Changing a minibinder at the surface of an integrase zinc-binding domain

The target is an integrase zinc-binding domain-containing protein from Plakobranchidae, a group of sea slugs, and the sequence used may be one domain of it. The binder is a minibinder of 71 residues. Every structure and every effect on binding described here was computed by a structure prediction model, and none was measured in a laboratory.

Target sequence: MARQAIVNLPASSTKLQDIIACQKTDPELKEVRNYCSLGWPAFMPQNPLLQLYWDNQRYLTMVDDLLLYNDRIVIPREMRLEMLDKLHESHLGITKCRALAQTSIWWPNITSHIEEM
Starting design: SIKERLESLKEKYKGNFEDFWFPALKEGFKGDKEKRKKVMKDFDKYLLENPNASVEEIMDKLIELIVKAAQ

In silico complex, binder last:
């Protein structure tokens, strides 16, 4: 059974819809969403920002209009800094913040970004 | 200067935008959430309008936007 990607989401269903809307307008994620739905290109994309997603294509899926990395929600670039700020402001210990992020959300290099905050 | 520090980061992470953008924003806007939001919105607009930009052009654009906002 796949892990429930939504179980640890720190926001309401309204927040989830905001994430979906931002995924659709994010310059890379709109293309990644299309690749998941229609098929990935056989060769690495020319756009250098899409290459990291192409490398990870086996972990990327669409479920109920939401782009996931395994069971983790892919966060659009526009929301990443806000989400890091909210995790930092929660006053959870670093171990809890890391665990929450590692089980619920994803973006390229997220682990290093959490550790640098 | 902030531009010189950003150019140094660009050279350090040459060719790797995903390692570059987070340190670059921290260098420019530690603590100023509204400026970071505006820079990222303008940057996303640039990416949508320039899908074939090279990684060097993309990095240069982010530096330009950070420098402008920092004034």
């Amino acid at each position: 059974m796949a892990r429930q990607a939504i179980v640890n989401l720190p926001a309401s269903s309204t927040k989830l819809q905001d994430i979906i809307a931002c995924q659709k307008t994010d310059p890379e994620l709109k293309e990644v969403r299309n690749y998941c739905s229609l098929g990935w290109p056989a060769f690495m994309p020319q756009n250098p920002l899409l290459q990291l997603y192409w490398d990870n294509q086996r972990y990327l899926t669409m479920v109920d209009d939401l782009l996931l990395y395994n069971d983790r929600i892919v966060i659009p670039r526009e929301m990443r800094l806000e989400m890091l700020d909210k995790l930092h402001e929660s006053h959870l210990g670093i171990t809890k913040c890391r665990a929450l992020a590692q089980t619920s959300i994803w973006w390229p290099n997220i682990t290093s970004h959490i550790e640098e905050m | 200067s902030i531009k010189e520090r950003l150019e140094s980061l660009k050279e350090k992470y040459k060719g790797n935008f995903e390692d570059f953008w987070f340190p670059a924003l921290k260098e420019g806007f530690k603590g100023d959430k509204e400026k970071r939001k505006k820079v990222m919105k303008d940057f996303d607009k640039y990416l949508l309008e320039n899908p074939n930009a090279s990684v060097e052009e993309i990095m240069d654009k982010l530096i330009e936007l950070i420098v402008k906002a920092a004034q």

In its predicted pose, the starting design met the target mainly through its second and third helices, with a smaller contribution from the fourth. On helix 2, binder F17 lay against target L49, while W21, F22 and L25 covered a largely greasy patch around target L81, L84 and H113. E18 rested on target P108, and D19 hydrogen-bonded to target N109. On helix 3, binder K33 and R36 paired with the acids E89 and D85, and K41 paired with E78. D44 paired with target R77 but also sat near two target acids, D26 and E78. L47 and L48 covered target P27, reaching L49 and K30 respectively. On helix 4, V55 touched target P48 and I58 touched L49. Each variant below is compared with the parent, meaning the best design so far.

The first variant, F17L/N52L, is expected to be a weaker binder than the parent, which stayed in place. F17 had packed on target L49, whereas N52, in the loop before helix 4, had no steady partner. The model gave no reliable placement for either new leucine. Leucine is greasy but lacks the flat aromatic ring of phenylalanine, which may have mattered at position 17, though the two edits cannot be separated.

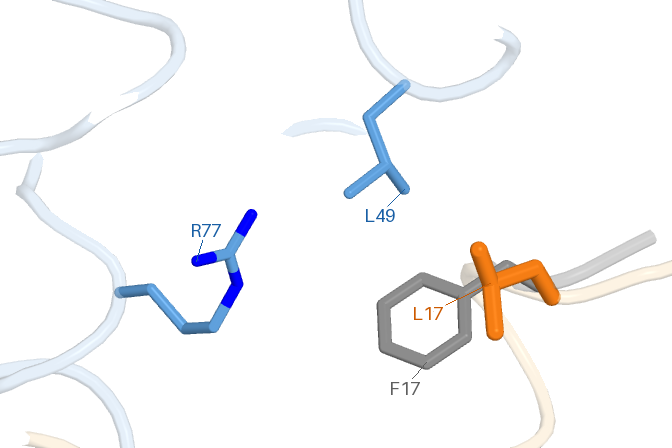
F17L, with the old side chain in gray, the new one in orange and target residues L49 and R77 in blue. Each close-up shows one of several predicted models, with close polar atoms joined by dashes; the description keeps to bonds found in a majority of the models.

Next came P23S/L48D, expected to be a far stronger binder, and it became the parent. On helix 3, L48 had packed on target P27 and K30. D48 still packed on P27 and now formed a salt bridge with K30, a sensible match of opposite charges. On helix 2, S23 only grazed target E116. F17 also gained packing on target R77, and E18 a salt bridge with it, while W21 lost its contacts with L81 and H113. The charge match probably helped, but the share due to each edit is unknown.

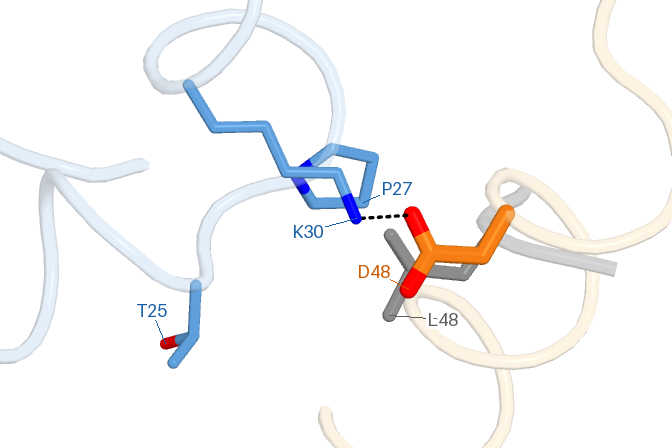
L48D beside target residues T25, P27 and K30.

R36Q/N52Q followed, and it is expected to be a weaker binder, so the parent was kept. R36, on helix 3, had packed on target L81 and paired with D85. Q36 merely brushed L81, and being neutral it could not replace the salt bridge, although binder K33 now paired with D85 instead. Q52 made only light contact with target Q46 and N47, much as N52 had with Q46. The thinner contact at position 36 may explain the drop.

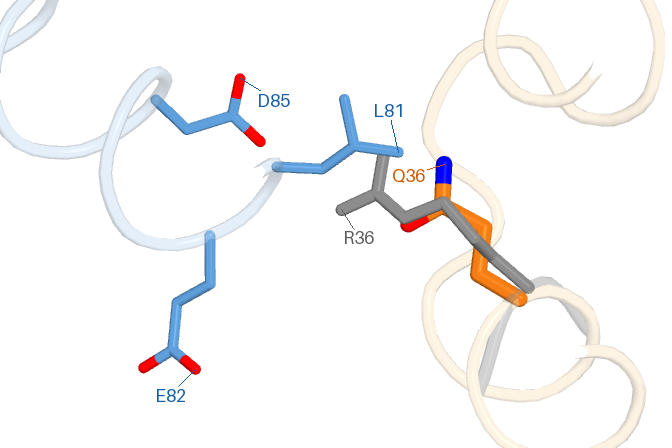
R36Q beside target residues L81, E82 and D85.

With F17M/E18G/L47R, binding is expected to be far weaker, and the parent did not change. All three positions had been busy: F17 against target L49 and R77, E18 in salt bridges with R77 and R80 while resting on P108, and L47 against P27 and L49. No dependable contacts were predicted for the replacements. Glycine has no side chain to offer the two arginines, and arginine puts a charge where leucine had met greasy residues. Either could have contributed.

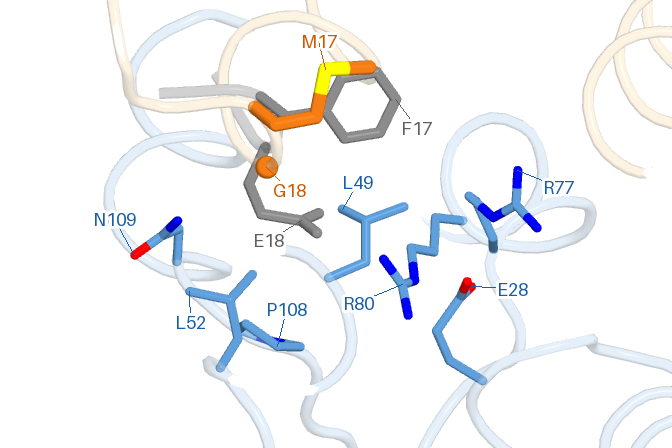
F17M and E18G beside target residues E28, L49, L52, R77, R80, P108 and N109.

The variant R36Y/N52M is also expected to be a far weaker binder, and it was set aside. Here R36 again gave up its packing on target L81 and its salt bridge with D85, and N52 its light touch on Q46. Neither new side chain had a trustworthy position. Tyrosine carries no positive charge to pair with D85, which may be part of the reason.

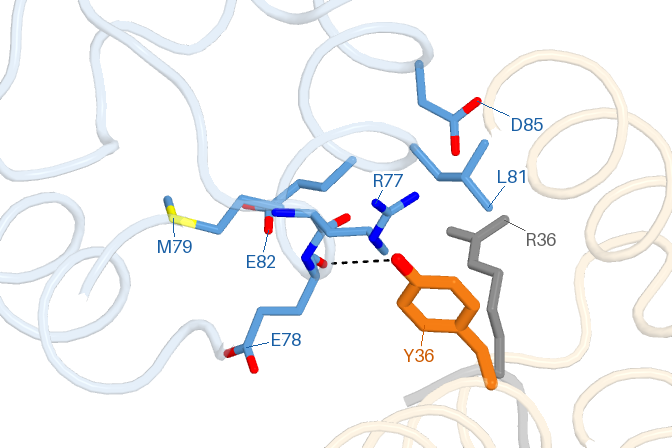
R36Y beside target residues R77, E78, M79, L81, E82 and D85.

E18R/L25F/P51A came next, and the prediction was of a far weaker binder, leaving the parent as it was. E18 had paired with target R77 and R80, L25 had packed on L81, and the backbone of P51 had hydrogen-bonded to N47. None of these contacts could be confirmed in the variant. Arginine at position 18 would face two target arginines, so repulsion between like charges is a plausible cause, but the other edits may have shared in it.

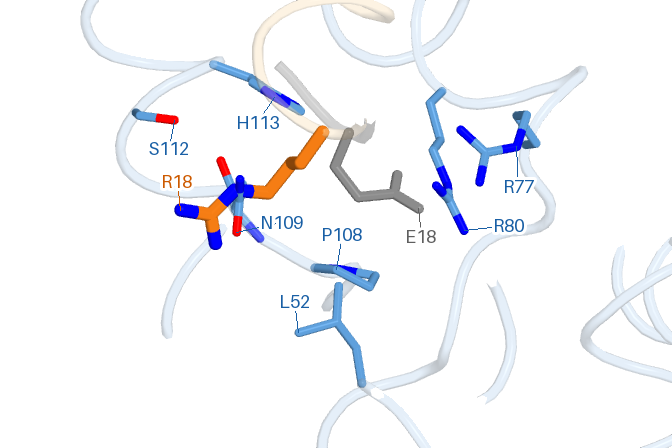
E18R, laid onto the parent's pose, beside target residues L52, R77, R80, P108, N109, S112 and H113.

In F22D/D44E, one edit fell in the middle of helix 2 and the other on helix 3. The variant is expected to be a far weaker binder, so the parent stood. F22 had packed on target L81, L84, H113 and E116, and D44 had sat on P27 close to the acids D26 and E78. The new interface was not predicted with confidence. Aspartate is small and charged, a poor stand-in for phenylalanine beside two leucines, while glutamate kept the negative charge near D26 and E78.

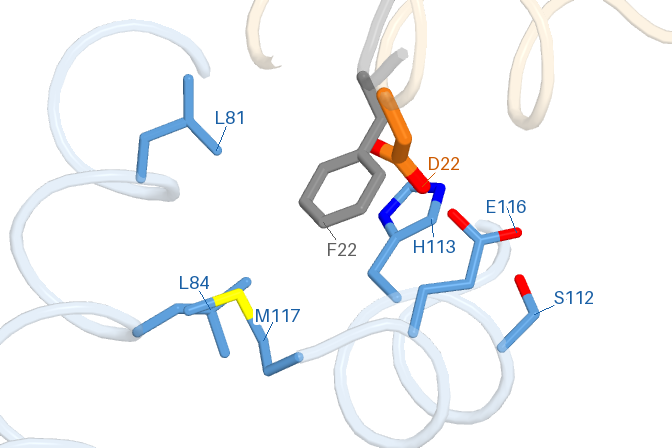
F22D, laid onto the parent's pose, beside target residues L81, L84, S112, H113, E116 and M117.

E18V/A53V/I58V gave another variant expected to bind far more weakly, and it was not carried forward. E18 had held target R77 and R80, A53 had lightly touched P48, and I58 had packed on L49. The model offered no firm contacts for any of the three valines. Valine cannot form a salt bridge, so the loss of E18's charge is one likely reason.

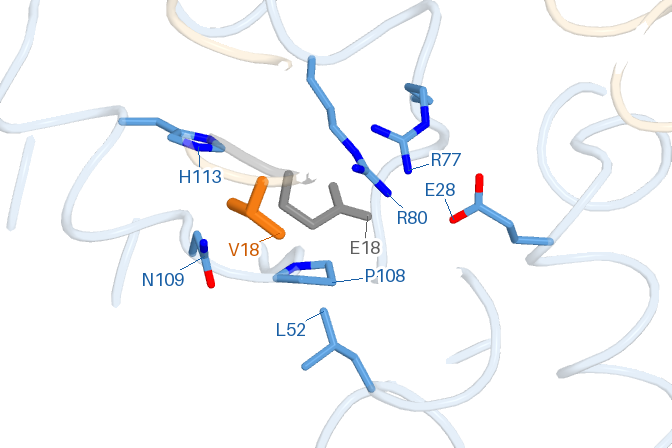
E18V, laid onto the parent's pose, beside target residues E28, L52, R77, R80, P108, N109 and H113.

The parent also outlasted F22R/L47M, which is expected to be a far weaker binder. F22 had covered target L81, L84, H113 and E116, and L47 had packed on P27 and L49. Neither replacement could be placed with confidence. Arginine is long enough to reach across this patch, but its charge suits the two leucines badly, which may have outweighed any attraction to E116.

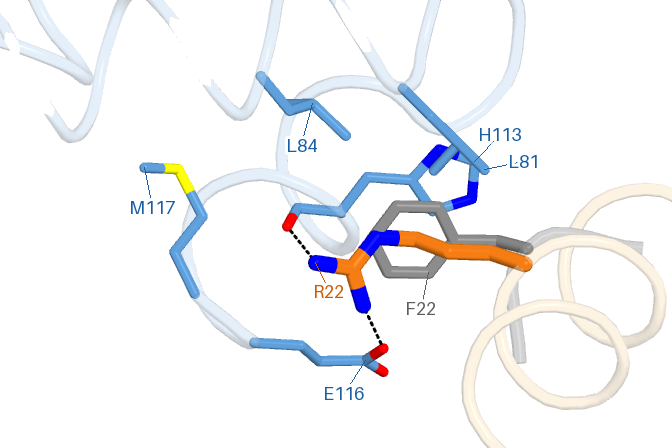
F22R beside target residues L81, L84, H113, E116 and M117.

For D44N/V55I, the prediction was of a stronger binder, and this variant became the parent. N44 kept the packing on target P27 and hydrogen-bonded to E78, whereas D44 had placed a negative charge near both D26 and E78. Removing that charge probably eased a repulsion. On helix 4, I55 packed on target P48 just as V55 had, so its contacts do not show whether it added anything.

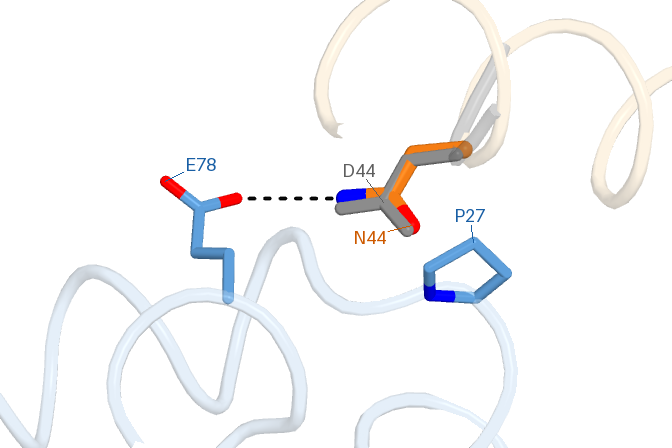
D44N beside target residues P27 and E78.

S8K/R36E is expected to bind about as well as the parent, which was retained. Position 8, on helix 1, had no steady target contact before or after the edit. R36 had packed on target L81 and paired with D85, while E36 only skimmed L81. Binder K33 picked up a salt bridge with D85, which may have made up for the one lost.

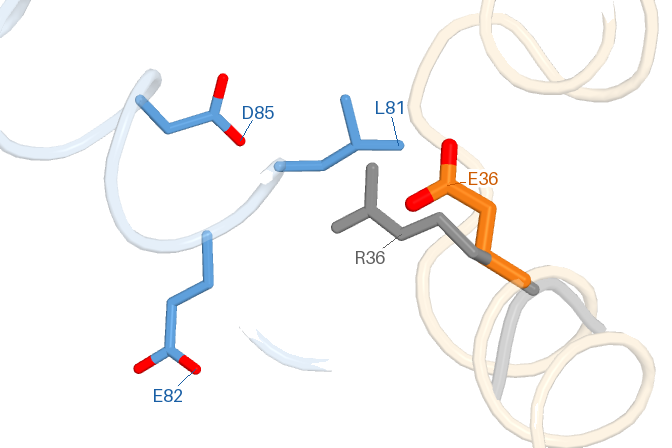
R36E beside target residues L81, E82 and D85.

The same edit at position 36 returned in L25M/F29L/R36E, this time in a variant expected to be a stronger binder, which became the parent. M25 packed on target L81 as L25 had, and position 29 touched nothing steadily in either form. E36 packed on L81 but gave up the salt bridge with D85, and the hydrogen bond from the backbone of P51 to target N47 also disappeared. These contacts do not account for the gain, and no single edit can be credited with it.

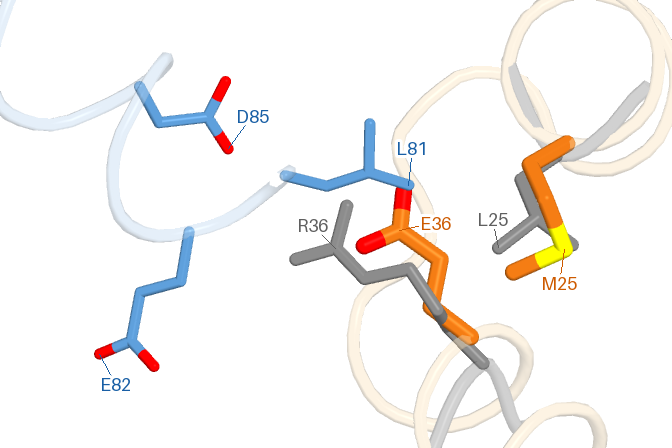
L25M and R36E beside target residues L81, E82 and D85.

E18L/M25D is expected to be a far weaker binder, so the parent remained. E18 had paired with target R77 and R80 and packed on P108 and N109, and M25 had packed on L81. No reliable pose emerged for the new side chains. Leucine gives up the charge that suited the arginines, and aspartate sets a charge against a leucine, so both edits are suspects.

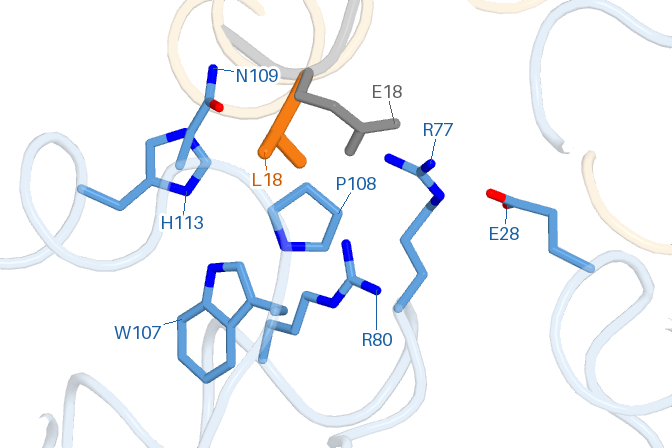
E18L, laid onto the parent's pose, beside target residues E28, R77, R80, W107, P108, N109 and H113.

Then came F17L/D19Q/E36A, expected to be far weaker, although here the new contacts could be seen. L17 kept target L49 but lost R77. Q19 only grazed N109, S112 and H113, to which D19 had hydrogen-bonded, and A36 no longer reached L81. New contacts appeared too, including a hydrogen bond from S23 to E116, but evidently they did not compensate. The parent was kept.

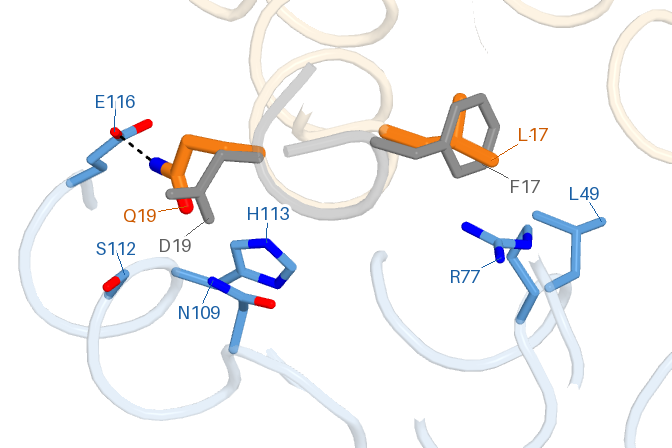
F17L and D19Q beside target residues L49, R77, N109, S112, H113 and E116.

N16M/F22D is likewise expected to be a far weaker binder, and the parent held. N16, in the loop before helix 2, had hydrogen-bonded to target N109, a bond methionine's side chain is poorly suited to replace. F22 had again covered L81, L84, H113 and E116, where aspartate brings charge in place of a greasy ring. Neither new contact was predicted reliably.

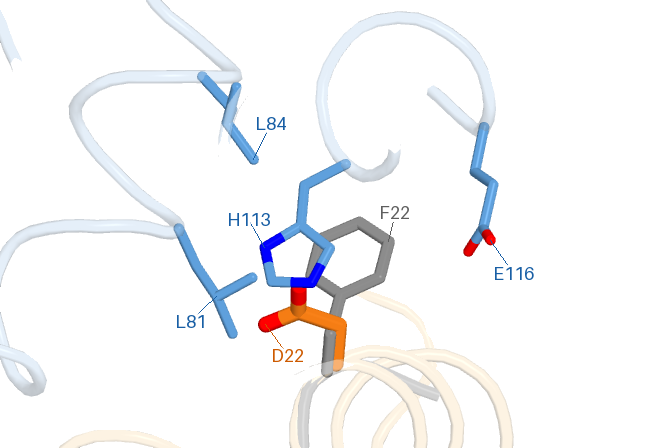
F22D, laid onto the parent's pose, beside target residues L81, L84, H113 and E116.

The last variant, F17N/L47I/I58V, is expected to be a far weaker binder than the parent. N17 barely met target L49 and lost R77, and V58 no longer reached L49 as I58 had. I47 held the same partners as L47, P27 and L49. The likeliest reason is thinner greasy cover over L49, since asparagine is polar and valine is smaller than isoleucine.

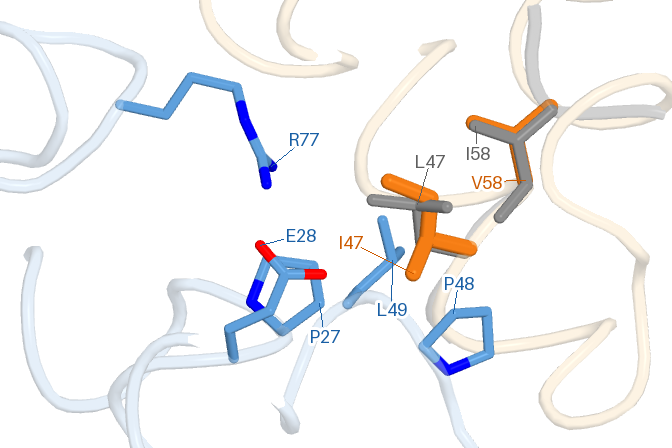
F17N/L47I/I58V, showing L47I and I58V beside target residues P27, E28, P48, L49 and R77.

The best design was therefore the parent left by L25M/F29L/R36E, which also carries P23S, L48D, D44N and V55I. It is expected to be a far stronger binder than the starting design, and its interface was predicted with confidence.

Final design: SIKERLESLKEKYKGNFEDFWFSAMKEGLKGDKEKEKKVMKDFNKYLDENPNASIEEIMDKLIELIVKAAQ

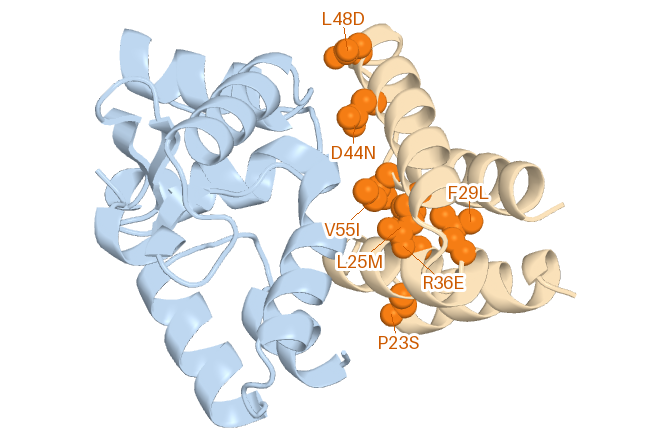
The whole final complex, with the target in pale blue, the binder in pale orange and the side chains that differ from the start as orange spheres.

The predictions favor a binder that covers this target's greasy patches and answers its charges. Position 22 seems to need a large aromatic side chain against L81, L84 and H113, as every variant with a charge there was far weaker. Position 17 also favors phenylalanine, over L49 and R77, since leucine, methionine and asparagine all appeared in weaker variants. Position 18 favors glutamate, which pairs with R77 and R80, and glycine, arginine, valine and leucine all coincided with large losses. These edits always came with others, so the lessons are strong hints, not proof.

Aspartate at 19 and asparagine at 16 suit the polar stretch around N109. Greasy side chains suit 25, 47, 55 and 58, against L81, P27, P48 and L49, though even similar swaps at 47 and 58 appeared in losing variants. On helix 3, an acid at 48 suits K30, while a neutral polar residue at 44 suits the acidic surroundings of D26 and E78. Position 36 is less settled: glutamate was acceptable or better, while glutamine, tyrosine and alanine appeared in weaker variants. The main things to avoid are charges against the leucines, positive charge facing R77 and R80, and extra negative charge beside D26 and E78.